# Mutations in an antibody Fv directed at a Lachnospiraceae RNA-binding protein

Target, an RNA-binding protein from Lachnospiraceae: MIYEMNLNASPFEKIASGSKTFELRLFDAKRRRIDIGDRIVFTNLDNPMKKIAVTVRSLHRYASFEDLFADIPIEKCGNSSTDTPDMAAAGMSKYYTADQIRKYGVLGIEIVITDTSKVLKQLEEQKEAEFDRLFPDGMK

Starting Fv: VH: QVQLVQSGAEVKKPGSSVKVSCKVSGGSFSNENLNWVRQAPGQGLEWMGRINLLRGTTNYAQKFQGRVTITADESTSTAYMELSSLRSEDTAVYYCARLGSSLALDIWGQGTMVTVSS VL: DIQMTQSPSSLSASVGDRVTITCQASQDIEKFLNWYQHKPGKAPNLLISDASTLQTGVPSRFSGSGSGTHFTFTISSLQPEDIATYYCQHLDETKSITFGQGTKLEIK

The predicted pose of the binder on its target:
Amino acid sequence: MIYEMNLNASPFEKIASGSKTFELRLFDAKRRRIDIGDRIVFTNLDNPMKKIAVTVRSLHRYASFEDLFADIPIEKCGNSSTDTPDMAAAGMSKYYTADQIRKYGVLGIEIVITDTSKVLKQLEEQKEAEFDRLFPDGMK
Amino acid sequence: QVQLVQSGAEVKKPGSSVKVSCKVSGGSFSNENLNWVRQAPGQGLEWMGRINLLRGTTNYAQKFQGRVTITADESTSTAYMELSSLRSEDTAVYYCARLGSSLALDIWGQGTMVTVSS
Amino acid sequence: DIQMTQSPSSLSASVGDRVTITCQASQDIEKFLNWYQHKPGKAPNLLISDASTLQTGVPSRFSGSGSGTHFTFTISSLQPEDIATYYCQHLDETKSITFGQGTKLEIK
């Protein structure tokens, strides 16, 4: 399965350079569908013509970002090596409320860069197959 | 420090079932992706299936579909593989293995010998 | 489903020899191929991930290379303890794990 997600330019470029190898999300209903070996196409919100494809390598569930950053090196998540794990966890409040974190928990998605043009072609095939299922030939 | 410890050797009759356990120690059980691989005498490694504990989903190799069931008990940090309708060709060493970050089986149990004989 | 074909199926070599084993995938799998060592009476052991990444604690005489459909595993100077069967492996888009058929390595 190929998923599409958006990123701000900074985390996008860190994934593109290989310095950010973990994407962090709530473990909500949408993220529960993601499996190992799935692909994600990220779009740069500041430059939507820029896309990068990754493969999901592993999935790591935690009760909180504090627990996550105690286990996963913060620089792999895109944080500065001069930050502490506590500072990194506090910074996640820009994106997620304490209530959301308590309700869903958090997910670390380990990623690796893969062939973007190949995955984009496969994504178009996936969308065409889905369209054909919803609108079969001979629409009466 | 994740370790996988399997149940002991078993001798079974044709037509019966076997259930092999795999206890996970260390790490986080609910984050694990646990796979079962066997090797019959004189043969190569053969993937049987897996349970993704985070999603609660299973995948089975087509060859074993309908005969294999993989389950888990989170309270005991133990996964199970049950193989039914045993035949002599099911005589093998059965391994559990963790699927790691490189989509590779990076940690293996010690193996469980299952012998199917009349 | 993706097929993984190893060559040779078996080989004999002397201590100190360079040993090369190949794995061919039926489709382009980029760099996503792993190599294992399996000694009799032991569990398999992951040596190399992602075609070329040496696992922690694995001796530097082991190496891997390749991408796409052709992959190479090399032992630069064979040691007596390297007697084993070696397997390549891939996890495909259907989430199935496929091993190559194995290469049995023996000492002359």
């Amino acid at each position: 399965m190929i998923y599409e997600m958006n990123l701000n330019a900074s985390p996008f470029e860190k994934i593109a350079s290989g310095s950010k190898t973990f994407e962090l999300r709530l473990f909500d209903a949408k993220r529960r569908r993601i499996d190992i070996g799935d692909r994600i196409v990220f779009t740069n919100l500041d430059n939507p013509m820029k896309k990068i494809a990754v493969t999901v390598r592993s999935l790591h569930r935690y009760a909180s970002f504090e627990d996550l950053f105690a286990d996963i090196p913060i620089e792999k998540c895109g944080n500065s090596s001069t930050d502490t794990p506590d500072m990194a966890a506090a910074g996640m409040s820009k994106y997620y409320t304490a209530d959301q974190i308590r309700k869903y928990g958090v997910l670390g998605i380990e990623i690796v860069i893969t062939d973007t043009s190949k995955v984009l072609k496969q994504l178009e095939e996936q969308k065409e197959a889905e369209f054909d299922r919803l609108f079969p030939d001979g629409m009466k | 420090q994740v370790q996988l410890v399997q149940s002991g050797a078993e001798v079974k009759k044709p037509g019966s079932s076997v259930k092999v356990s795999c206890k996970v120690s260390g790490g986080s059980f609910s984050n694990e992706n646990l796979n079962w691989v066997r090797q019959a005498p004189g043969q190569g490694l053969e993937w049987m299936g897996r349970i993704n504990l985070l999603r609660g989903t299973t995948n089975y190799a087509q060859k074993f579909q309908g005969r294999v069931t993989i389950t888990a008990d989170e309270s005991t940090s133990t996964a199970y593989m049950e193989l039914s309708s045993l035949r002599s060709e099911d005589t093998a060493v059965y391994y559990c293995a963790r699927l790691g970050s490189s989509l590779a089986l990076d940690i293996w149990g010690q193996g469980t010998m299952v012998t199917v004989s009349s | 489903d993706i097929q993984m074909t190893q060559s040779p199926s078996s080989l004999s070599a002397s201590v100190g020899d360079r040993v090369t084993i190949t794995c061919q995938a039926s489709q382009d799998i980029e760099k996503f191929l792993n190599w294992y060592q399996h000694k009799p009476g032991k569990a398999p052991n992951l040596l190399i991930s992602d075609a070329s990444t040496l696992q922690t604690g694995v001796p530097s005489r082991f190496s891997g290379s390749g991408s796409g459909t052709h992959f190479t595993f090399t032992i630069s100077s064979l040691q007596p303890e390297d007697i084993a069967t070696y397997y390549c492996q891939h996890l495909d888009e259907t989430k199935s794990i496929t091993f190559g058929q194995g290469t049995k390595l023996e000492i002359k």

The site spans the target loop containing Asp35 and Ile36, neighbouring strands bearing Asp38, Arg39, Arg57 and Val112, and a patch around Phe27 and Leu59. Antibody residues carry H: (heavy) or L: (light), target residues have no prefix, and numbering is sequential along each chain. All structures and binding effects, however plausible, are computed rather than measured. Each design is compared with its parent, the best design so far.

## H:Arg55 to Leu, L:Leu91 to Tyr

The binder is altered by H:Arg55 to Leu and L:Leu91 to Tyr, and its predicted grip tightens. H:Leu55 gives up a salt bridge to Asp35 and hydrogen bonds to the target backbone, but lies against Phe27, Arg32 and Asp35. Where L:Leu91 only grazes Ile36, tyrosine hydrogen-bonds to its backbone and covers Ile36 and Gly37. H:Arg50 also gains a salt bridge to Asp35. Either mutation could account for the gain, and both are carried forward.

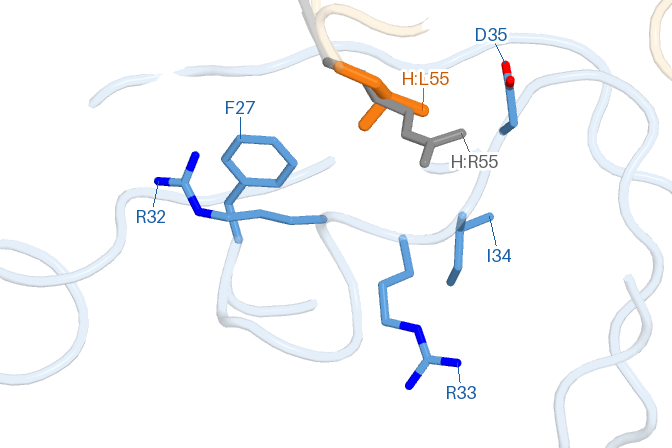
H:Arg55 to Leu near Phe27, Arg32 and Asp35, with the old side chain gray, the new one orange and target residues blue. The close-ups each come from a single predicted structure, whose polar contacts are dashed; the discussion ignores those that don't recur across predictions.

## H:Ser101 to Asp, L:Phe32 to Leu

With H:Ser101 to Asp and L:Phe32 to Leu, the modelled association seems to deteriorate. The aspartate keeps the backbone hydrogen bond to Arg57 but brings a negative charge close to Glu110. The smaller leucine loses the ring's contact with Val112. Repulsion and lost packing may both contribute, and the parent stands.

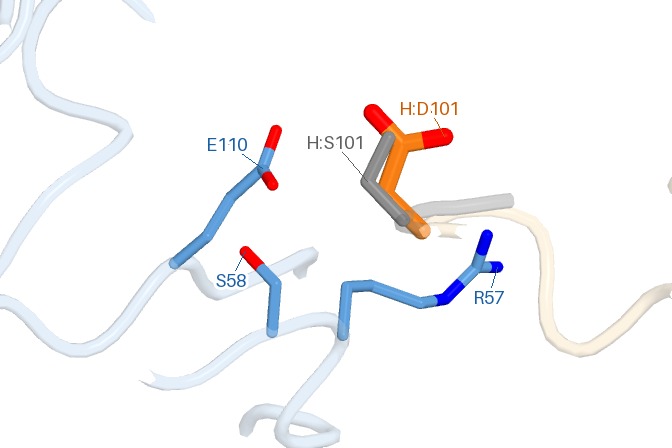
H:Ser101 to Asp beside Arg57, Ser58 and Glu110.

## H:Leu55 to Val, H:Leu99 to Trp, L:Lys95 to Arg

The prediction for these three mutations is, in short, much worse binding. In the parent, H:Leu55 meets Phe27, H:Leu99 rests on Ile36 and L:Lys95 pairs with Asp38. The mutant cannot be placed reliably on the target, so crowding by the bulky tryptophan is only a conjecture. None is kept.

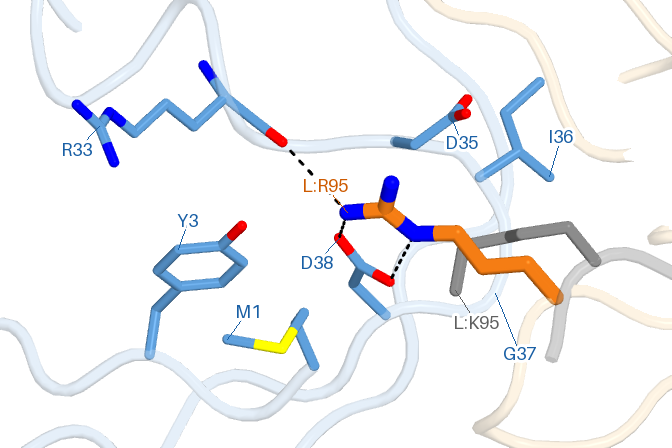
L:Lys95 to Arg near Asp35, Ile36 and Asp38.

## H:Asn33 to Leu, H:Ser102 to Gln, L:Tyr91 to Val

The sequence containing these mutations is predicted to bind far more loosely. H:Leu33 still contacts Ile36, and H:Gln102 lies more fully against Arg57 than serine does. However, the short L:Val91 loses the tyrosine's hydrogen bond and packing, and H:Arg50 loses its salt bridge to Asp35. These losses plausibly dominate, and the parent is retained.

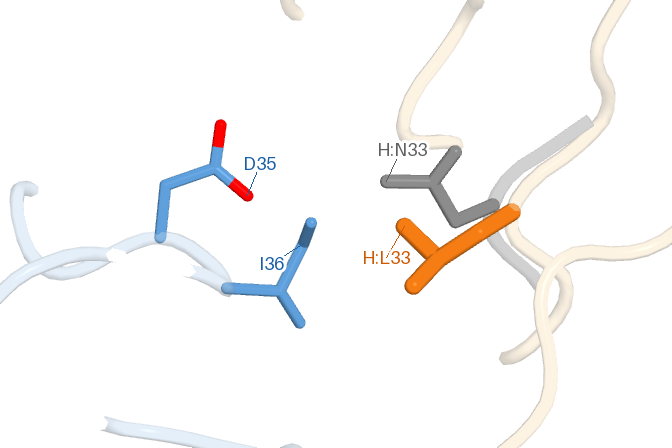
H:Asn33 to Leu beside Asp35 and Ile36.

## L:Lys95 to Asn

With L:Lys95 to Asn, the binder is expected to bind less tightly. Lysine runs along Asp35 and Ile36 and forms a salt bridge with Asp38, whereas the shorter, neutral asparagine only brushes the target. This isolated change suggests that reach, positive charge or both matter here. Lysine stays.

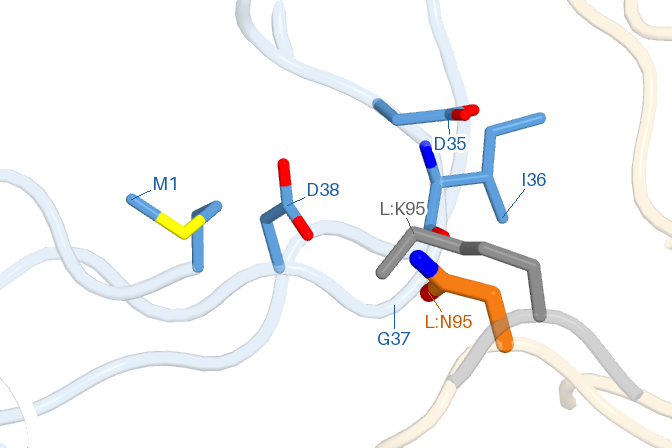
L:Lys95 to Asn with Asp35, Ile36 and Asp38.

## H:Asn33 to Pro, H:Leu99 to Tyr

Combining H:Asn33 to Pro with H:Leu99 to Tyr seems to diminish predicted affinity sharply. Both parent residues lie against Ile36. Proline could distort the backbone and tyrosine could crowd the site, but there is no dependable model of this complex to show either. The pair is dropped.

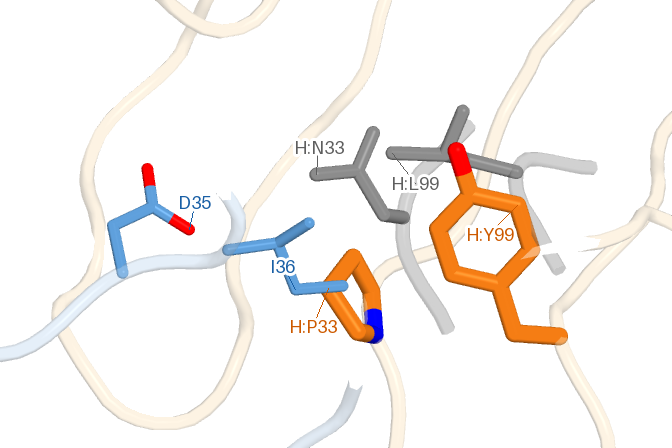
H:Asn33 to Pro and H:Leu99 to Tyr near Asp35 and Ile36.

## H:Asn33 to Lys, L:Glu30 to Leu

The binder receives H:Asn33 to Lys and L:Glu30 to Leu, and its computed grip loosens greatly. The first puts a charge at a position that contacts Ile36, and the second removes a carboxylate that hydrogen-bonds to Thr114. Either might be costly, but the new binding geometry is uncertain. The parent is unchanged.

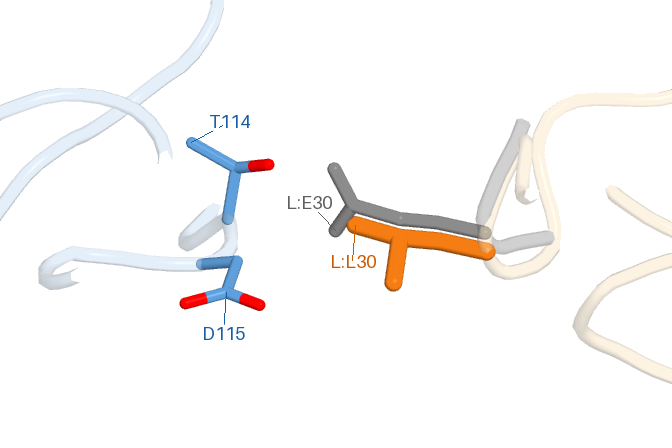
L:Glu30 to Leu beside Thr114 and Asp115.

## H:Asn31 to Gly, H:Asn52 to Pro

With H:Asn31 to Gly and H:Asn52 to Pro, the predicted association deteriorates severely. In the parent, H:Asn31 only skims Arg61, while H:Asn52 donates a hydrogen bond to Asp35, which proline cannot do. Both mutations may also alter loop shape, although no reliable arrangement emerges to confirm this. Neither is retained.

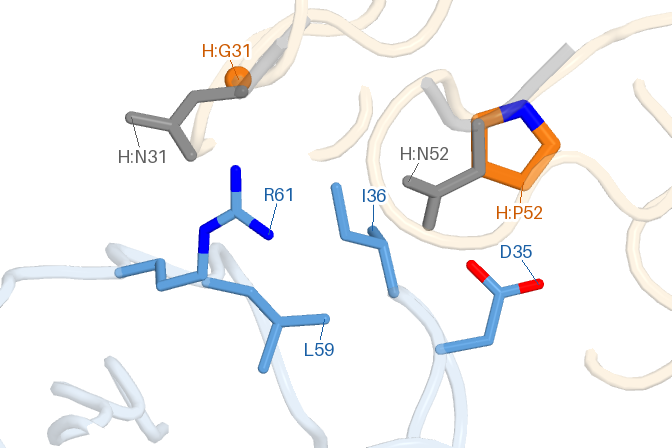
H:Asn52 to Pro and H:Asn31 to Gly with Asp35, Ile36, Leu59 and Arg61.

## H:Thr57 to Arg

For H:Thr57 to Arg, the computed verdict is likely better binding. Threonine hydrogen-bonds to Asp35. Arginine instead lies against that residue, forms a salt bridge with it and reaches the backbone of Arg33, so a long, positive side chain appears to suit this acidic spot. Elsewhere, L:Asp28 gains a salt bridge to Lys118. This design becomes the parent.

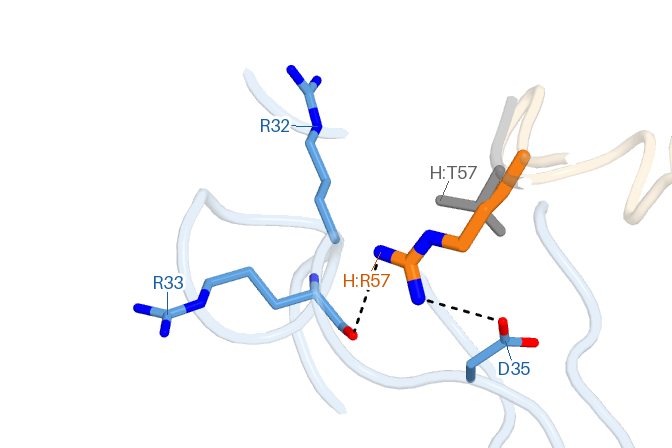
H:Thr57 to Arg near Arg32, Arg33 and Asp35.

## H:Leu55 to Ile, L:Phe32 to Trp, L:Lys95 to Ser

The sequence carrying this trio is modelled as binding more loosely. H:Ile55 keeps the leucine's partners, and L:Trp32 contacts Arg57 as well as Val112. L:Ser95, however, loses the salt bridge to Asp38, and those from L:Asp28 and L:Glu30 to Lys118 also disappear. Losing L:Lys95 is a plausible cause, given the asparagine result. The parent stands.

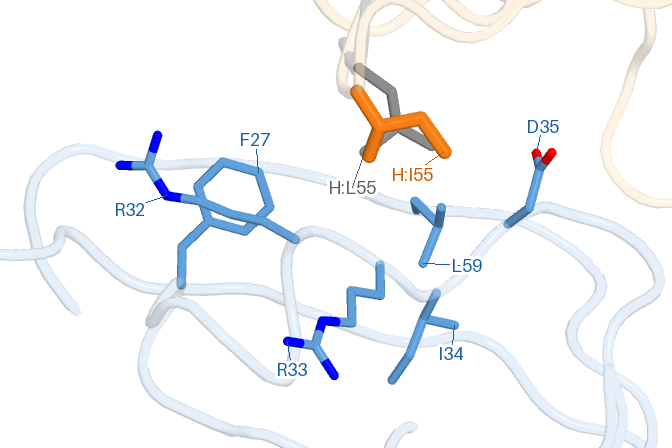
H:Leu55 to Ile among Phe27, Arg32, Asp35 and Leu59.

## H:Ser30 to Asn

H:Ser30 to Asn seems to leave predicted affinity about intact. Neither small polar residue makes a lasting contact with the target, which probably explains the indifference. Serine is retained.

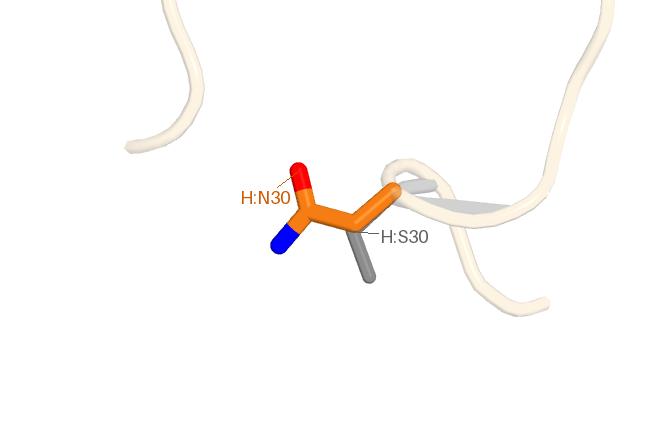
H:Ser30 to Asn, with no target residue close enough to be drawn.

## H:Glu32 to Tyr, H:Ser102 to Thr, H:Leu103 to Phe

These three mutations alter the heavy chain, and the predicted grip is thereby tightened. H:Leu103 rests only on target Arg57, whereas the broader phenylalanine ring also covers Ile36, Thr55 and Val56. Like their predecessors, H:Tyr32 makes no stable contact and H:Thr102 only grazes target Arg57. Some contacts lapse, including the salt bridge from L:Glu30 to Lys118. The added packing is a plausible explanation, but no mutation is tested alone. All three pass into the new parent.

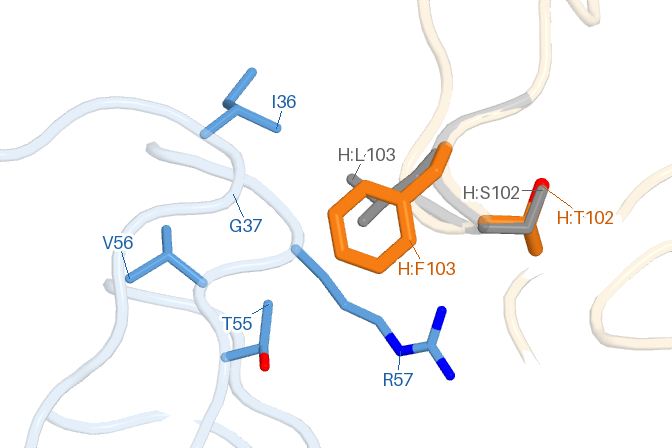
H:Leu103 to Phe and H:Ser102 to Thr beside target Ile36, Thr55, Val56 and Arg57.

## H:Asn31 to Leu, H:Asn33 to Glu, L:Tyr91 to Trp

With these mutations, the computed association seems to deteriorate greatly. H:Leu31 trades a hydrogen bond to the Arg61 backbone for contact with His60. H:Glu33 gives up packing on Ile36 and sets a negative charge near Asp35. L:Trp91 lies on Gly37 without the tyrosine's hydrogen bond to Ile36. Together these probably weaken the hold on the target loop, and none is kept.

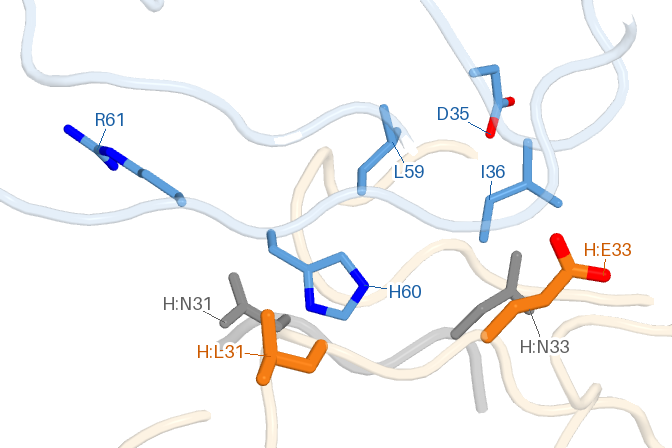
H:Asn31 to Leu and H:Asn33 to Glu with Asp35, Ile36, His60 and Arg61.

## H:Asn31 to Gly, H:Phe103 to Leu, L:Lys95 to Arg

In brief, the prediction for this combination is worse binding. Glycine loses the hydrogen bond to Arg61, and leucine again reaches only target Arg57. L:Arg95 preserves the salt bridge to Asp38 but lacks the hydrogen bond that lysine makes to the Ile36 backbone in this parent. The result fits a role for the phenylalanine without isolating it. The parent is retained.

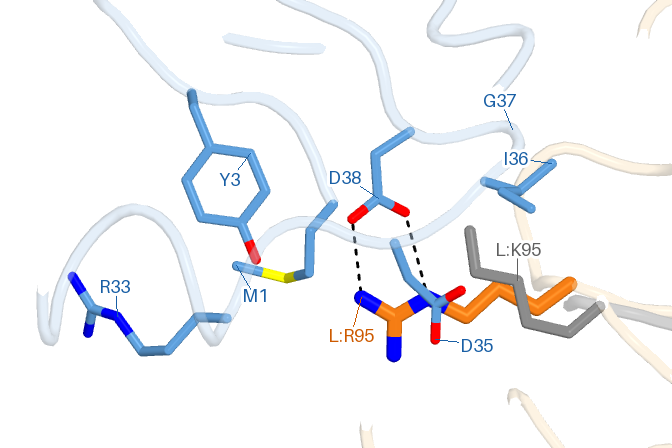
L:Lys95 to Arg beside Asp35, Ile36, Gly37 and Asp38.

## H:Arg50 to Lys, L:Asp50 to Phe, L:Tyr91 to Gln

The sequence with these changes is expected to bind much more loosely. H:Lys50, although still positive, loses the salt bridge to Asp35, and L:Phe50 loses the one to target Arg57. L:Gln91 only skims Ile36, which tyrosine holds by packing and a hydrogen bond. Each loss may contribute, and the parent stands.

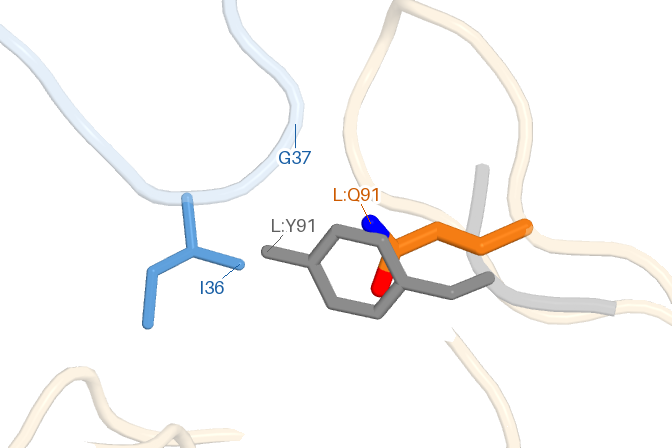
L:Tyr91 to Gln near Ile36 and Gly37.

## The resulting Fv and what the target favors

The best design carries H:Glu32 to Tyr, H:Arg55 to Leu, H:Thr57 to Arg, H:Ser102 to Thr, H:Leu103 to Phe and L:Leu91 to Tyr. It is predicted to bind far better than the starting Fv, with a confidently modelled interface.

Final Fv: VH: QVQLVQSGAEVKKPGSSVKVSCKVSGGSFSNYNLNWVRQAPGQGLEWMGRINLLLGRTNYAQKFQGRVTITADESTSTAYMELSSLRSEDTAVYYCARLGSTFALDIWGQGTMVTVSS VL: DIQMTQSPSSLSASVGDRVTITCQASQDIEKFLNWYQHKPGKAPNLLISDASTLQTGVPSRFSGSGSGTHFTFTISSLQPEDIATYYCQHYDETKSITFGQGTKLEIK

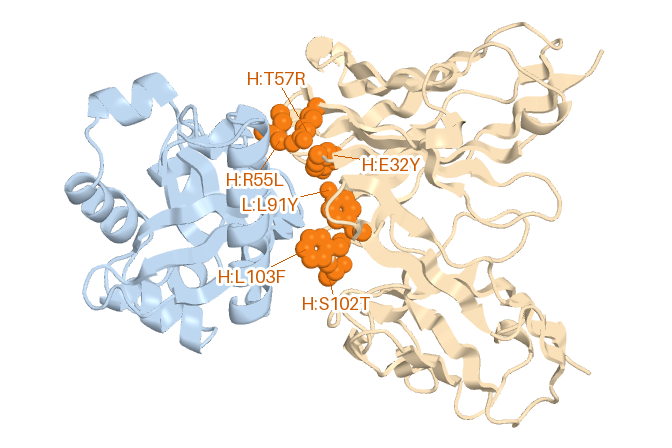
The final complex, with the target pale blue, the binder pale orange and side chains that differ from the start as orange spheres.

The predictions favor a binder that surrounds Asp35 and Ile36. Asp35 takes positive charges and hydrogen-bond donors, here H:Arg50, H:Arg57 and H:Asn52, while nearby Asp38 pairs with L:Lys95. Single mutations support H:Arg57 and L:Lys95 directly, and the other preferences are inferred from contacts and combined changes. Ile36 takes close packing from H:Asn33, H:Leu99 and the aromatic H:Phe103 and L:Tyr91, the last also hydrogen-bonding to its backbone.

Around this core, the models favor hydrophobic H:Leu54 and H:Leu55 against Phe27, and L:Phe32 against Val112. Acidic L:Asp50 and L:Glu93 meet target Arg57 and Arg39, and L:Glu30 hydrogen-bonds to Thr114. The predictions disfavor short neutral replacements for L:Lys95, as well as combinations that put acids near Asp35 or Glu110, replace L:Tyr91, enlarge H:Leu99 to an aromatic residue, or introduce proline at H:Asn33 or H:Asn52.